# Mutations in a minibinder modelled against DinB

A lone isoleucine, flanked by prolines in a loop, marked the site on the putative damage-inducible protein DinB from Falsibacillus. Nearby helices and loops added a mixture of nonpolar and charged side chains. All structures and binding effects described here came from computer prediction, and none was measured.

Target sequence (possibly a single domain): MNKEELERIRQKLLDSFITLNKGDINTKPGHEKWSISQVVLHVAGAETRFMHAAFQGLKENKKTNPADVDLSVFDDPSKKLKAPIEPPEEWKGKDELVEVLKNSREMTFEFLDKYKESDLSGISLNHHRFGEMPIWQIFELVGKHENRHIHQVEDIKKQLGL

Starting 87-residue minibinder: NKLKKKIEKIKKELDKIIDKVSDEDYIDAFFDIFDQMNDVYYLFDGDDDGDDEDDEDDIDEKEVEELYEDLQEKAQKFYLKLLKLMR

Structure prediction before any mutation:
């Protein structure tokens, strides 16, 4: 996963909601379901958390040579993945959503600007769900997680007749 | 009761850091709180992994649920502030 691939995924996320009005992006498709704005906030929050774990792993510099973890759970939309902090329900405008997405992506690109995959060979991080993993694999996690939620946004649009 | 005390402890820790989001050490402290909240969430809606159960019969589920929702709301507002300030 590189910057160009992550930018392509981010553009898909932006395209999924940027033409919708404020009412549509904040309407829940059902009781206890997330709105589009909540999904977007969760994407930004998760990227921030993933990148914080990556920077912590870099600081600790543990060379345990971990095997790649299986991230295929994100490819299955029927799997329930719980967020430890629910995204805020308060209505958000598109400009605010774009801003938080920009902020989380700046962390990711700061890391990619400083380091290549070869610089981090054998260095691990510890992820709360996947355990010990190669630090560089965090970028695959960022991309797969965001893609999963793009599908969720499109499903919400379908449920709302958009 | 044990779950109630854990939620109250987490809320107190969050209160200590809520206005100091710009310091790297407080960012780390917040993500530790995030992990503790994840543990609490699985106690509400986790698998039946055979926790011994006598103390759970004394828990007012509605009171504990309300405390957890209050913690969630506070954490959500702080998290949004954190996302806007981290660059």
């Amino acid at each position: 996963m590189n910057k160009e691939e992550l930018e392509r995924i981010r553009q898909k996320l932006l395209d999924s909601f940027i033409t919708l009005n404020k009412g549509d992006i904040n309407t829940k498709p059902g009781h206890e379901k997330w709105s589009i704005s909540q999904v977007v906030l969760h994407v930004a929050g998760a990227e921030t958390r993933f990148m914080h774990a990556a920077f912590q792993g870099l600081k600790e510099n543990k060379k345990t040579n971990p095997a790649d973890v299986d991230l295929s759970v994100f490819d299955d939309p029927s799997k329930k993945l719980k967020a430890p902090i629910e995204p805020p329900e308060e209505w958000k405008g598109k400009d605010e959503l774009v801003e938080v997405l920009k902020n989380s992506r700046e962390m990711t690109f700061e890391f990619l600007d400083k380091y290549k995959e070869s610089d981090l060979s054998g260095i691990s991080l510890n992820h709360h769900r996947f355990g010990e993993m190669p630090i560089w694999q965090i970028f695959e996690l960022v991309g797969k997680h965001e893609n999963r939620h793009i599908h969720q946004v499109e499903d919400i649009k379908k449920q709302l007749g958009l | 009761n044990k779950l109630k005390k854990k939620i109250e402890k987490i809320k107190k820790e969050l209160d200590k850091i809520i206005d100091k989001v710009s310091d790297e050490d407080y960012i780390d402290a917040f993500f530790d709180i995030f992990d503790q909240m994840n543990d609490v969430y699985y106690l509400f809606d986790g698998d039946d992994d055979g926790d011994d159960e006598d103390d759970e019969d004394d828990i007012d589920e509605k009171e504990v649920e309300e405390l957890y929702e209050d913690l969630q709301e506070k954490a959500q507002k702080f998290y949004l502030k954190l996302l806007k300030l981290m660059r």

The starting design could not be placed reliably on the target. Each mutant was made from, and compared with, the best design at that point, called the working design. All mutations were in the binder.

(1) Met37 to Leu in helix 2 was combined with Lys84 to Leu in helix 3, neither position having defined contacts. Predicted affinity decreased. The mutant also lacked a reliable pose, leaving no structural explanation, and was dropped.

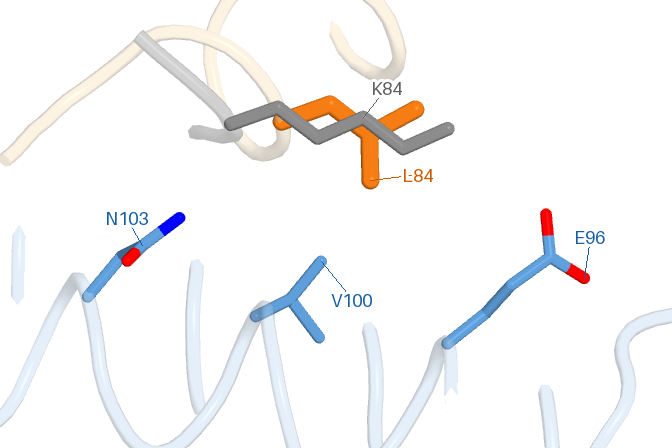
Lys84 to Leu near target Glu96, Val100 and Asn103, with the old side chain in gray, the new one in orange and target residues in blue. The close-ups each come from a single predicted structure, whose polar contacts are dashed; the text goes by what most predictions agree on, which may be fewer bonds.

(2) Met86 to Leu changed a residue in the C-terminal tail with no assignable partner. The exchange was predicted to be harmless but brought no gain. Docking remained uncertain, and Met86 was retained.

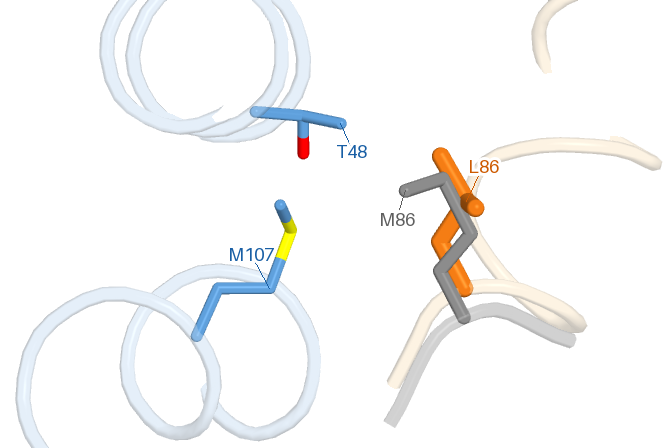
Met86 to Leu near target Thr48 and Met107.

(3) Glu24 to Asp shortened an acidic side chain in helix 2, again without known contacts. Predicted affinity was essentially unchanged. Asp24 found no consistent partner and was not kept.

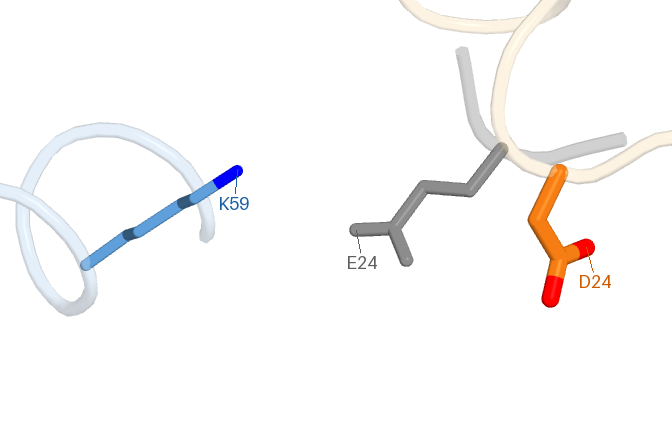
Glu24 to Asp near target Lys59.

(4) Tyr41 to Glu replaced a helix 2 ring, whose contacts were undefined, with an acid. This was predicted to leave binding about the same. Glu41 rested against target Lys82 without forming a salt bridge, and the starting design stayed in place.

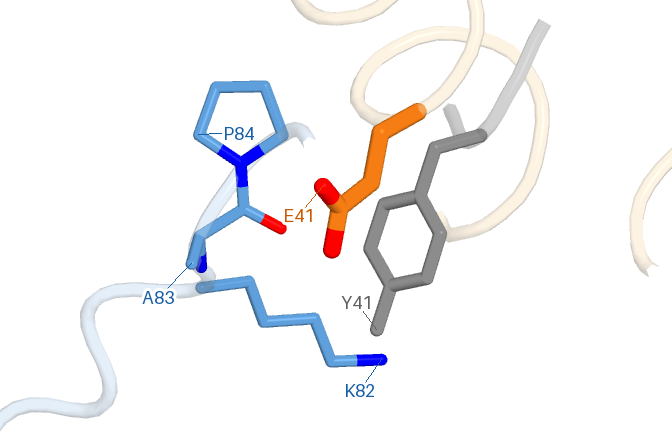
Tyr41 to Glu beside target Lys82, Ala83 and Pro84.

(5) Asp28 to Glu, Asn38 to Glu and Tyr42 to Asp altered helix 2 positions that had no established contacts. The set was predicted to boost binding and became the working design. Glu38 formed salt bridges with target Arg49 and Arg129 and lay against target Pro84 and His128. Glu28 hydrogen-bonded to target His52 and Gln56, while Asp42 only grazed target Arg129. An acid between two arginines plausibly helped settle the pose, although no mutation was tested alone.

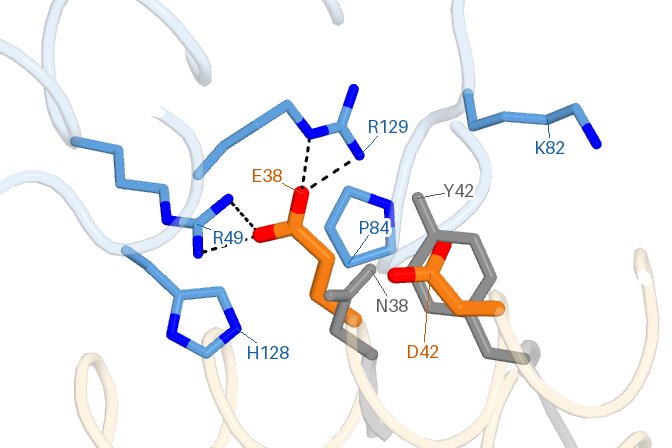
Asn38 to Glu and Tyr42 to Asp, with target Arg49, Pro84, His128 and Arg129.

(6) Phe30 to Pro, Phe34 to Asp and Tyr79 to Ser removed aromatic rings from helices 2 and 3. Phe30 had brushed target Ile85, Phe34 had covered target Arg49, Pro84 and Ile85, and Tyr79 had lain on target Gly45. Predicted affinity decreased sharply, and no dependable pose remained. Lost nonpolar surface or a proline within the helix could each have contributed. The mutant was discarded.

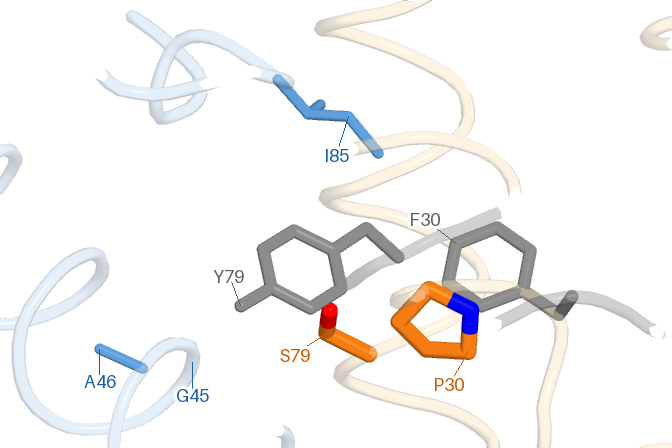
Tyr79 to Ser and Phe30 to Pro, overlaid on the working design's pose, with target Gly45, Ala46 and Ile85.

(7) Leu82 to Phe enlarged a helix 3 residue that had made no consistent target contact. It was predicted to boost binding greatly and was adopted. The ring reached target Thr48. Next to it, binder Leu83 gained contact with target Leu41, and binder Lys84 gained packing on target Glu99 and a backbone hydrogen bond to target Asn103. The larger side chain probably seated this end of the helix better, outweighing the loss of contacts from binder Asp35 and Asp39 to target His128.

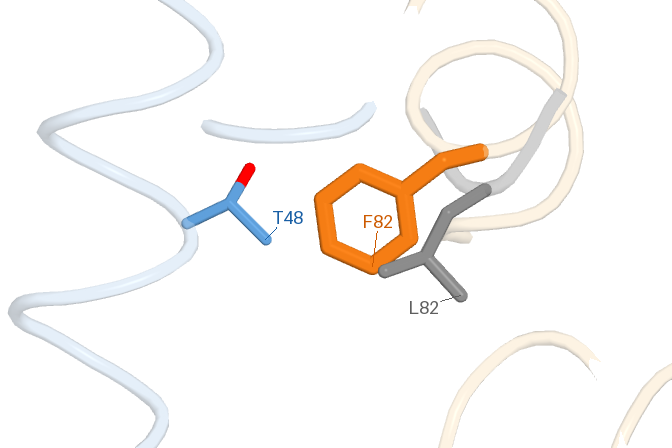
Leu82 to Phe beside target Thr48.

(8) Phe31 to His, Gln76 to Leu and Arg87 to Thr spanned helix 2, helix 3 and the tail. Phe31 had rested on target Thr48, Arg49 and His52, Gln76 on target Glu86 and Pro88, and Arg87 lightly on target Asn103 and Glu106. The combination was predicted to be very harmful and was rejected. The binder lost its defined placement, perhaps because a smaller, polar ring served poorly at position 31, though the effects could not be separated.

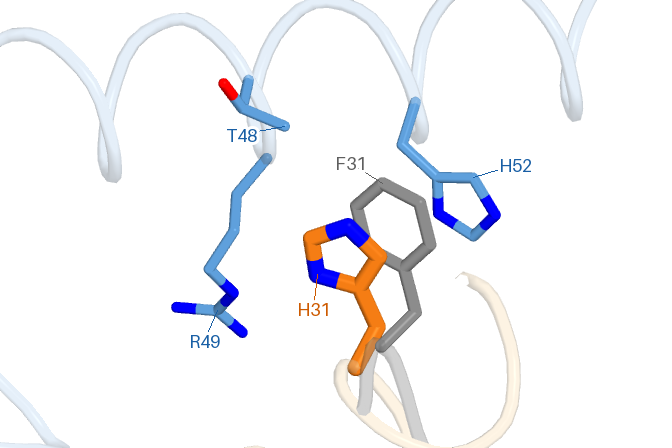
Phe31 to His, overlaid on the working design's pose, with target Thr48, Arg49 and His52.

(9) Asp42 to Met removed a helix 2 charge that by then had no regular target partner. Predicted affinity increased, and the mutation was carried forward. Met42 had no regular partner either, but binder Asp35 regained its packing on target His128, and binder Asp39 its hydrogen bond to that residue. The benefit appeared indirect, possibly reflecting less repulsion along this acidic helix.

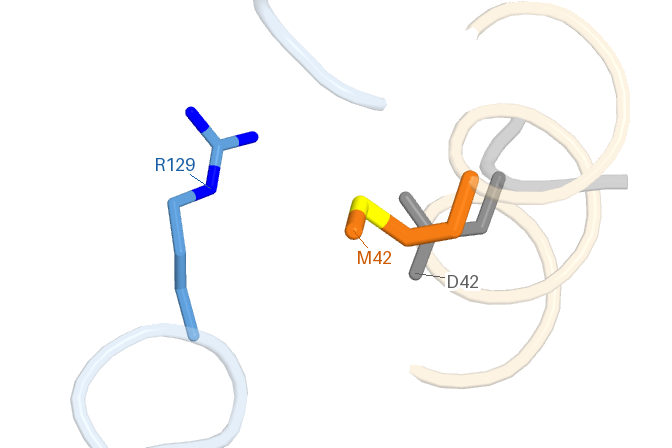
Asp42 to Met near target Arg129.

(10) Phe34 to Leu changed the helix 2 ring that covered target Arg49, Pro84 and Ile85. The mutation was predicted to diminish binding and was not kept. Leu34 no longer reached target Pro84. Binder Tyr79 lost target Gly45 and Ile85, and binder Leu83 lost target Ala44, although binder Lys84 gained packing on target Glu96. The phenyl ring therefore seemed to support the fit of both helices.

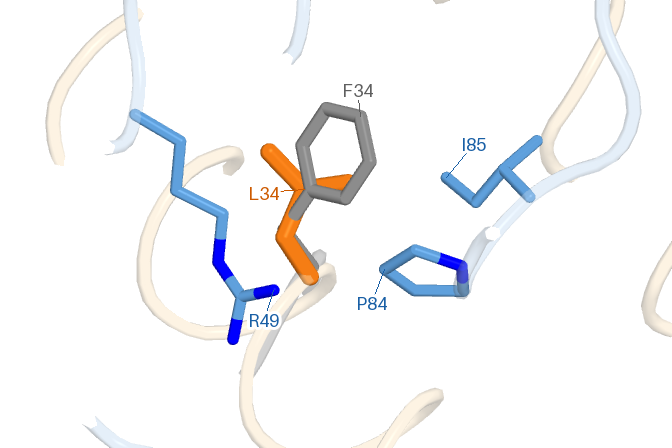
Phe34 to Leu, with target Arg49, Pro84 and Ile85.

(11) Phe34 to Tyr added a hydroxyl to the same ring, with the same target neighbours. This was predicted to be strongly harmful, so Phe34 stayed. Tyr34 kept all the ring's partners, while binder Leu83 lost its backbone hydrogen bond to target Asn103. The contacts hardly explained so large an effect, but the hydroxyl may have been poorly accommodated in a space matched to phenylalanine.

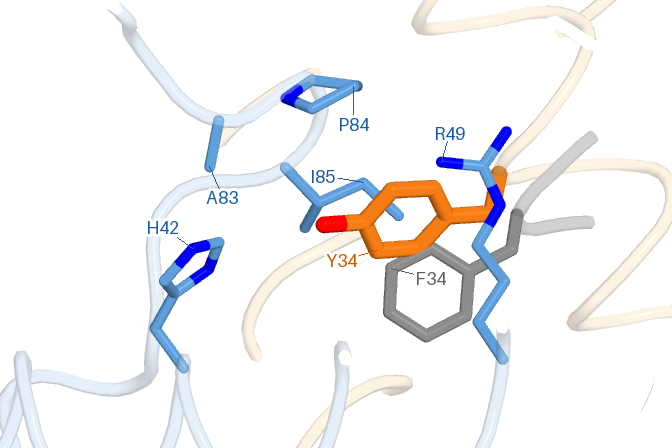
Phe34 to Tyr, with target His42, Arg49, Pro84 and Ile85.

(12) Asp35 to Pro and Asp39 to Gln in helix 2 accompanied Leu80 to Met in helix 3. Asp35 had formed a salt bridge with target Arg49, both aspartates had hydrogen-bonded to target His128 (Asp35 through a backbone bond), and Leu80 had touched target Lys92. Predicted affinity fell steeply, and the mutant was set aside. The binder adopted another pose, with Met80 against target Met107 and Glu110 and neither Pro35 nor Gln39 engaged. Loss of the acidic anchors or distortion by proline may have caused the shift.

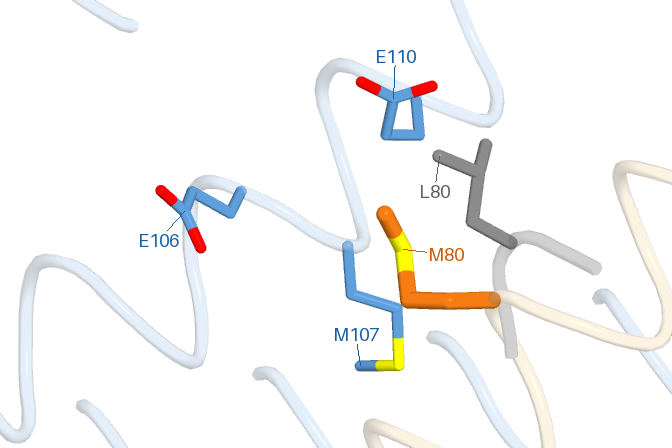
Leu80 to Met, with the working design overlaid on the mutant's pose and target Glu106, Met107 and Glu110.

(13) Phe30 to Met, Phe34 to Ala and Lys84 to Met were introduced together. Both rings had contacted the target's Ile85 loop, while Lys84 had made a salt bridge with target Glu96 and a backbone hydrogen bond to target Asn103. The set was predicted to be harmful and was dropped. Met30 only skimmed target Ile85, Ala34 retained just target Arg49, and Met84 touched only target Glu99. New packing by binder Glu38 and Gln72 apparently could not offset the reduced loop coverage and lost charge pair.

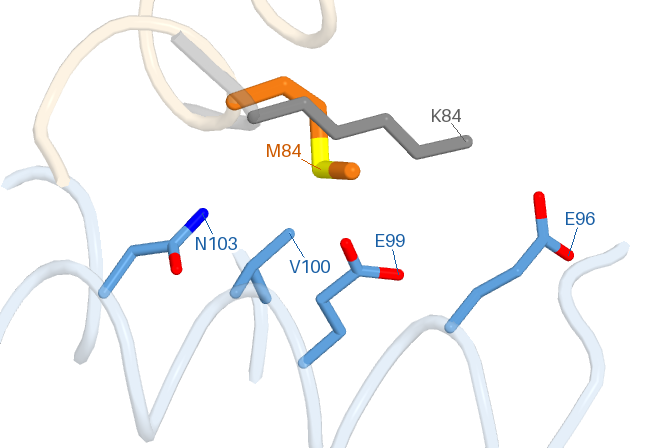
Lys84 to Met, with target Glu96, Glu99, Val100 and Asn103.

(14) Ala75 to Met and Leu80 to Glu altered helix 3, where Ala75 had sat against target Ile85 and Leu80 against target Lys92. The pair was predicted to diminish binding severely and was discarded. No trustworthy pose emerged. Methionine may have crowded the isoleucine, or the new acid may have been repelled by nearby target glutamates.

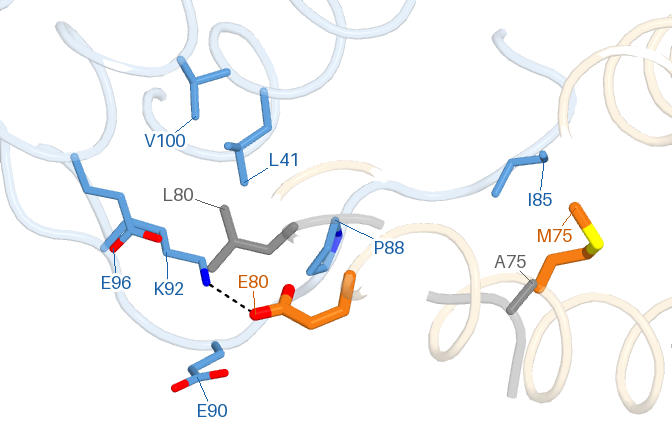
Leu80 to Glu and Ala75 to Met, with target Ile85, Glu90, Lys92 and Glu96.

(15) Asp39 to Ser shortened the helix 2 residue that hydrogen-bonded to target His128. Predicted affinity decreased, and Asp39 was retained. Ser39 did not engage the target, and binder Asp35 lost its packing on the histidine. Binder Glu38 picked up a hydrogen bond to that histidine, which apparently did not replace the carboxylate at position 39.

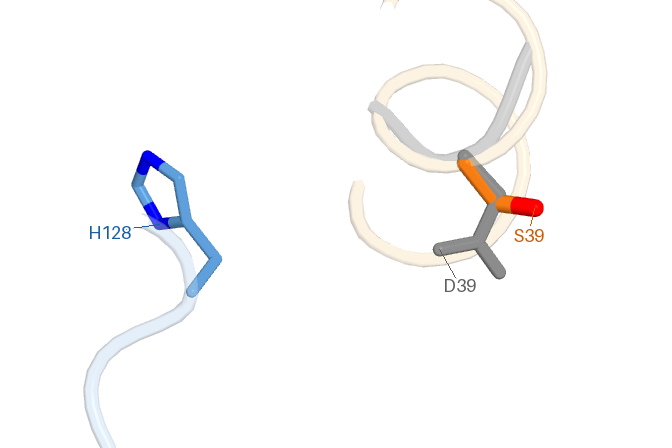
Asp39 to Ser beside target His128.

(16) Tyr41 to Gln and Asp45 to Tyr changed helix 2, where Tyr41 had leaned on target Lys82 and Asp45 had lacked a stable partner. The pair was predicted to be helpful and entered the working design. Gln41 hydrogen-bonded to the backbone of target Lys82 and Ala83 and to target Arg129, and both new residues lay against target Lys82. An amide, able to donate and accept hydrogen bonds, probably suited the loop backbone while Tyr45 supplied aromatic packing, but their shares were not resolved.

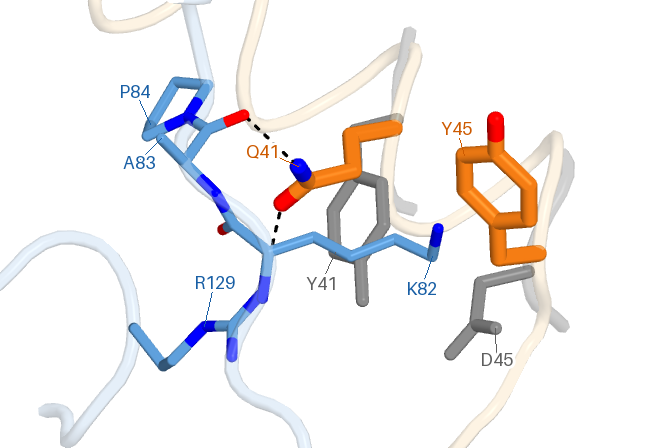
Tyr41 to Gln and Asp45 to Tyr, with target Lys82, Ala83, Pro84 and Arg129.

(17) Phe34 to Ala was combined with Leu83 to Gln and Lys84 to Phe in helix 3. Phe34 had covered target Arg49, Pro84 and Ile85, Leu83 had nestled against target Leu41, Ala44 and Val100, and Lys84 had paired with target Glu96. Predicted affinity decreased greatly, and the mutant was rejected. Ala34 kept only target Arg49, polar Gln83 scarcely met the nonpolar patch, and Phe84 found no partner. Both backbone hydrogen bonds from these positions to target Asn103 disappeared. Weakening both helices' contacts at once probably explained the size of the effect.

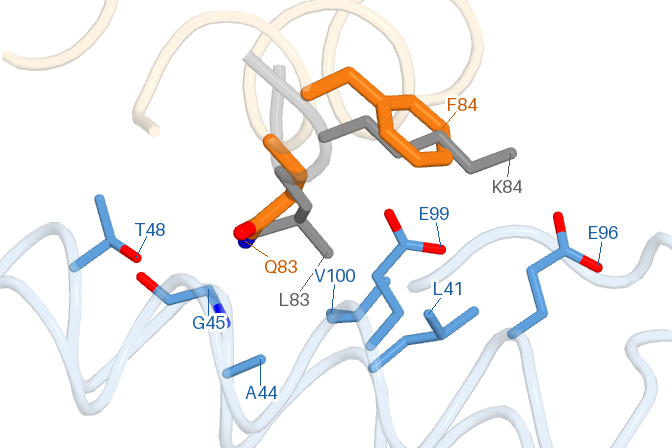
Leu83 to Gln and Lys84 to Phe, with target Leu41, Ala44, Glu96 and Val100.

The best design overall was mutant 16, which carried Asp28 to Glu, Asn38 to Glu, Tyr41 to Gln, Tyr42 to Met, Asp45 to Tyr and Leu82 to Phe. Its interface was modelled with confidence, and its predicted binding far exceeded that of the start.

Final sequence: NKLKKKIEKIKKELDKIIDKVSDEDYIEAFFDIFDQMEDVQMLFYGDDDGDDEDDEDDIDEKEVEELYEDLQEKAQKFYLKFLKLMR

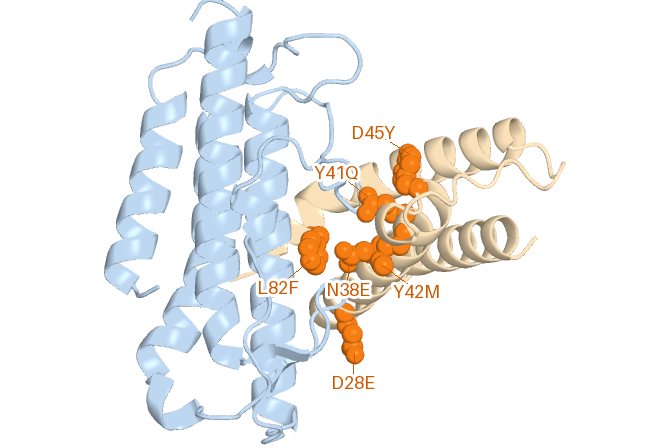
The final complex, with the target in pale blue, the binder in pale orange and side chains that differ from the start as orange spheres.

For this target, the predictions favored nonpolar packing around the proline-rich loop and the adjoining helices. Binder Phe30, Phe34, Met37, Ala75 and Tyr79 surrounded target Ile85. The clearest preferences were for phenylalanine at binder position 34, over leucine or tyrosine, and at position 82, over leucine, against target Thr48. Binder Phe31 on target Thr48, Arg49 and His52, and binder Leu83 on target Leu41, Ala44 and Val100, extended this surface, although each was changed only in combination.

Around that core, the predictions favored acids at binder positions 35, 38 and 39, facing target Arg49, Arg129 and His128, and methionine over a further acid at 42. They also favored an amide at 41 for the loop backbone together with a ring at 45, and lysine at 84 opposite target Glu96. They disfavored shrinking the core rings or making them more polar, and removing the acid at 39. On the weaker evidence of combined mutations, they also argued against proline in helix 2, bulk at position 75, an acid at 80 and a polar residue at 83.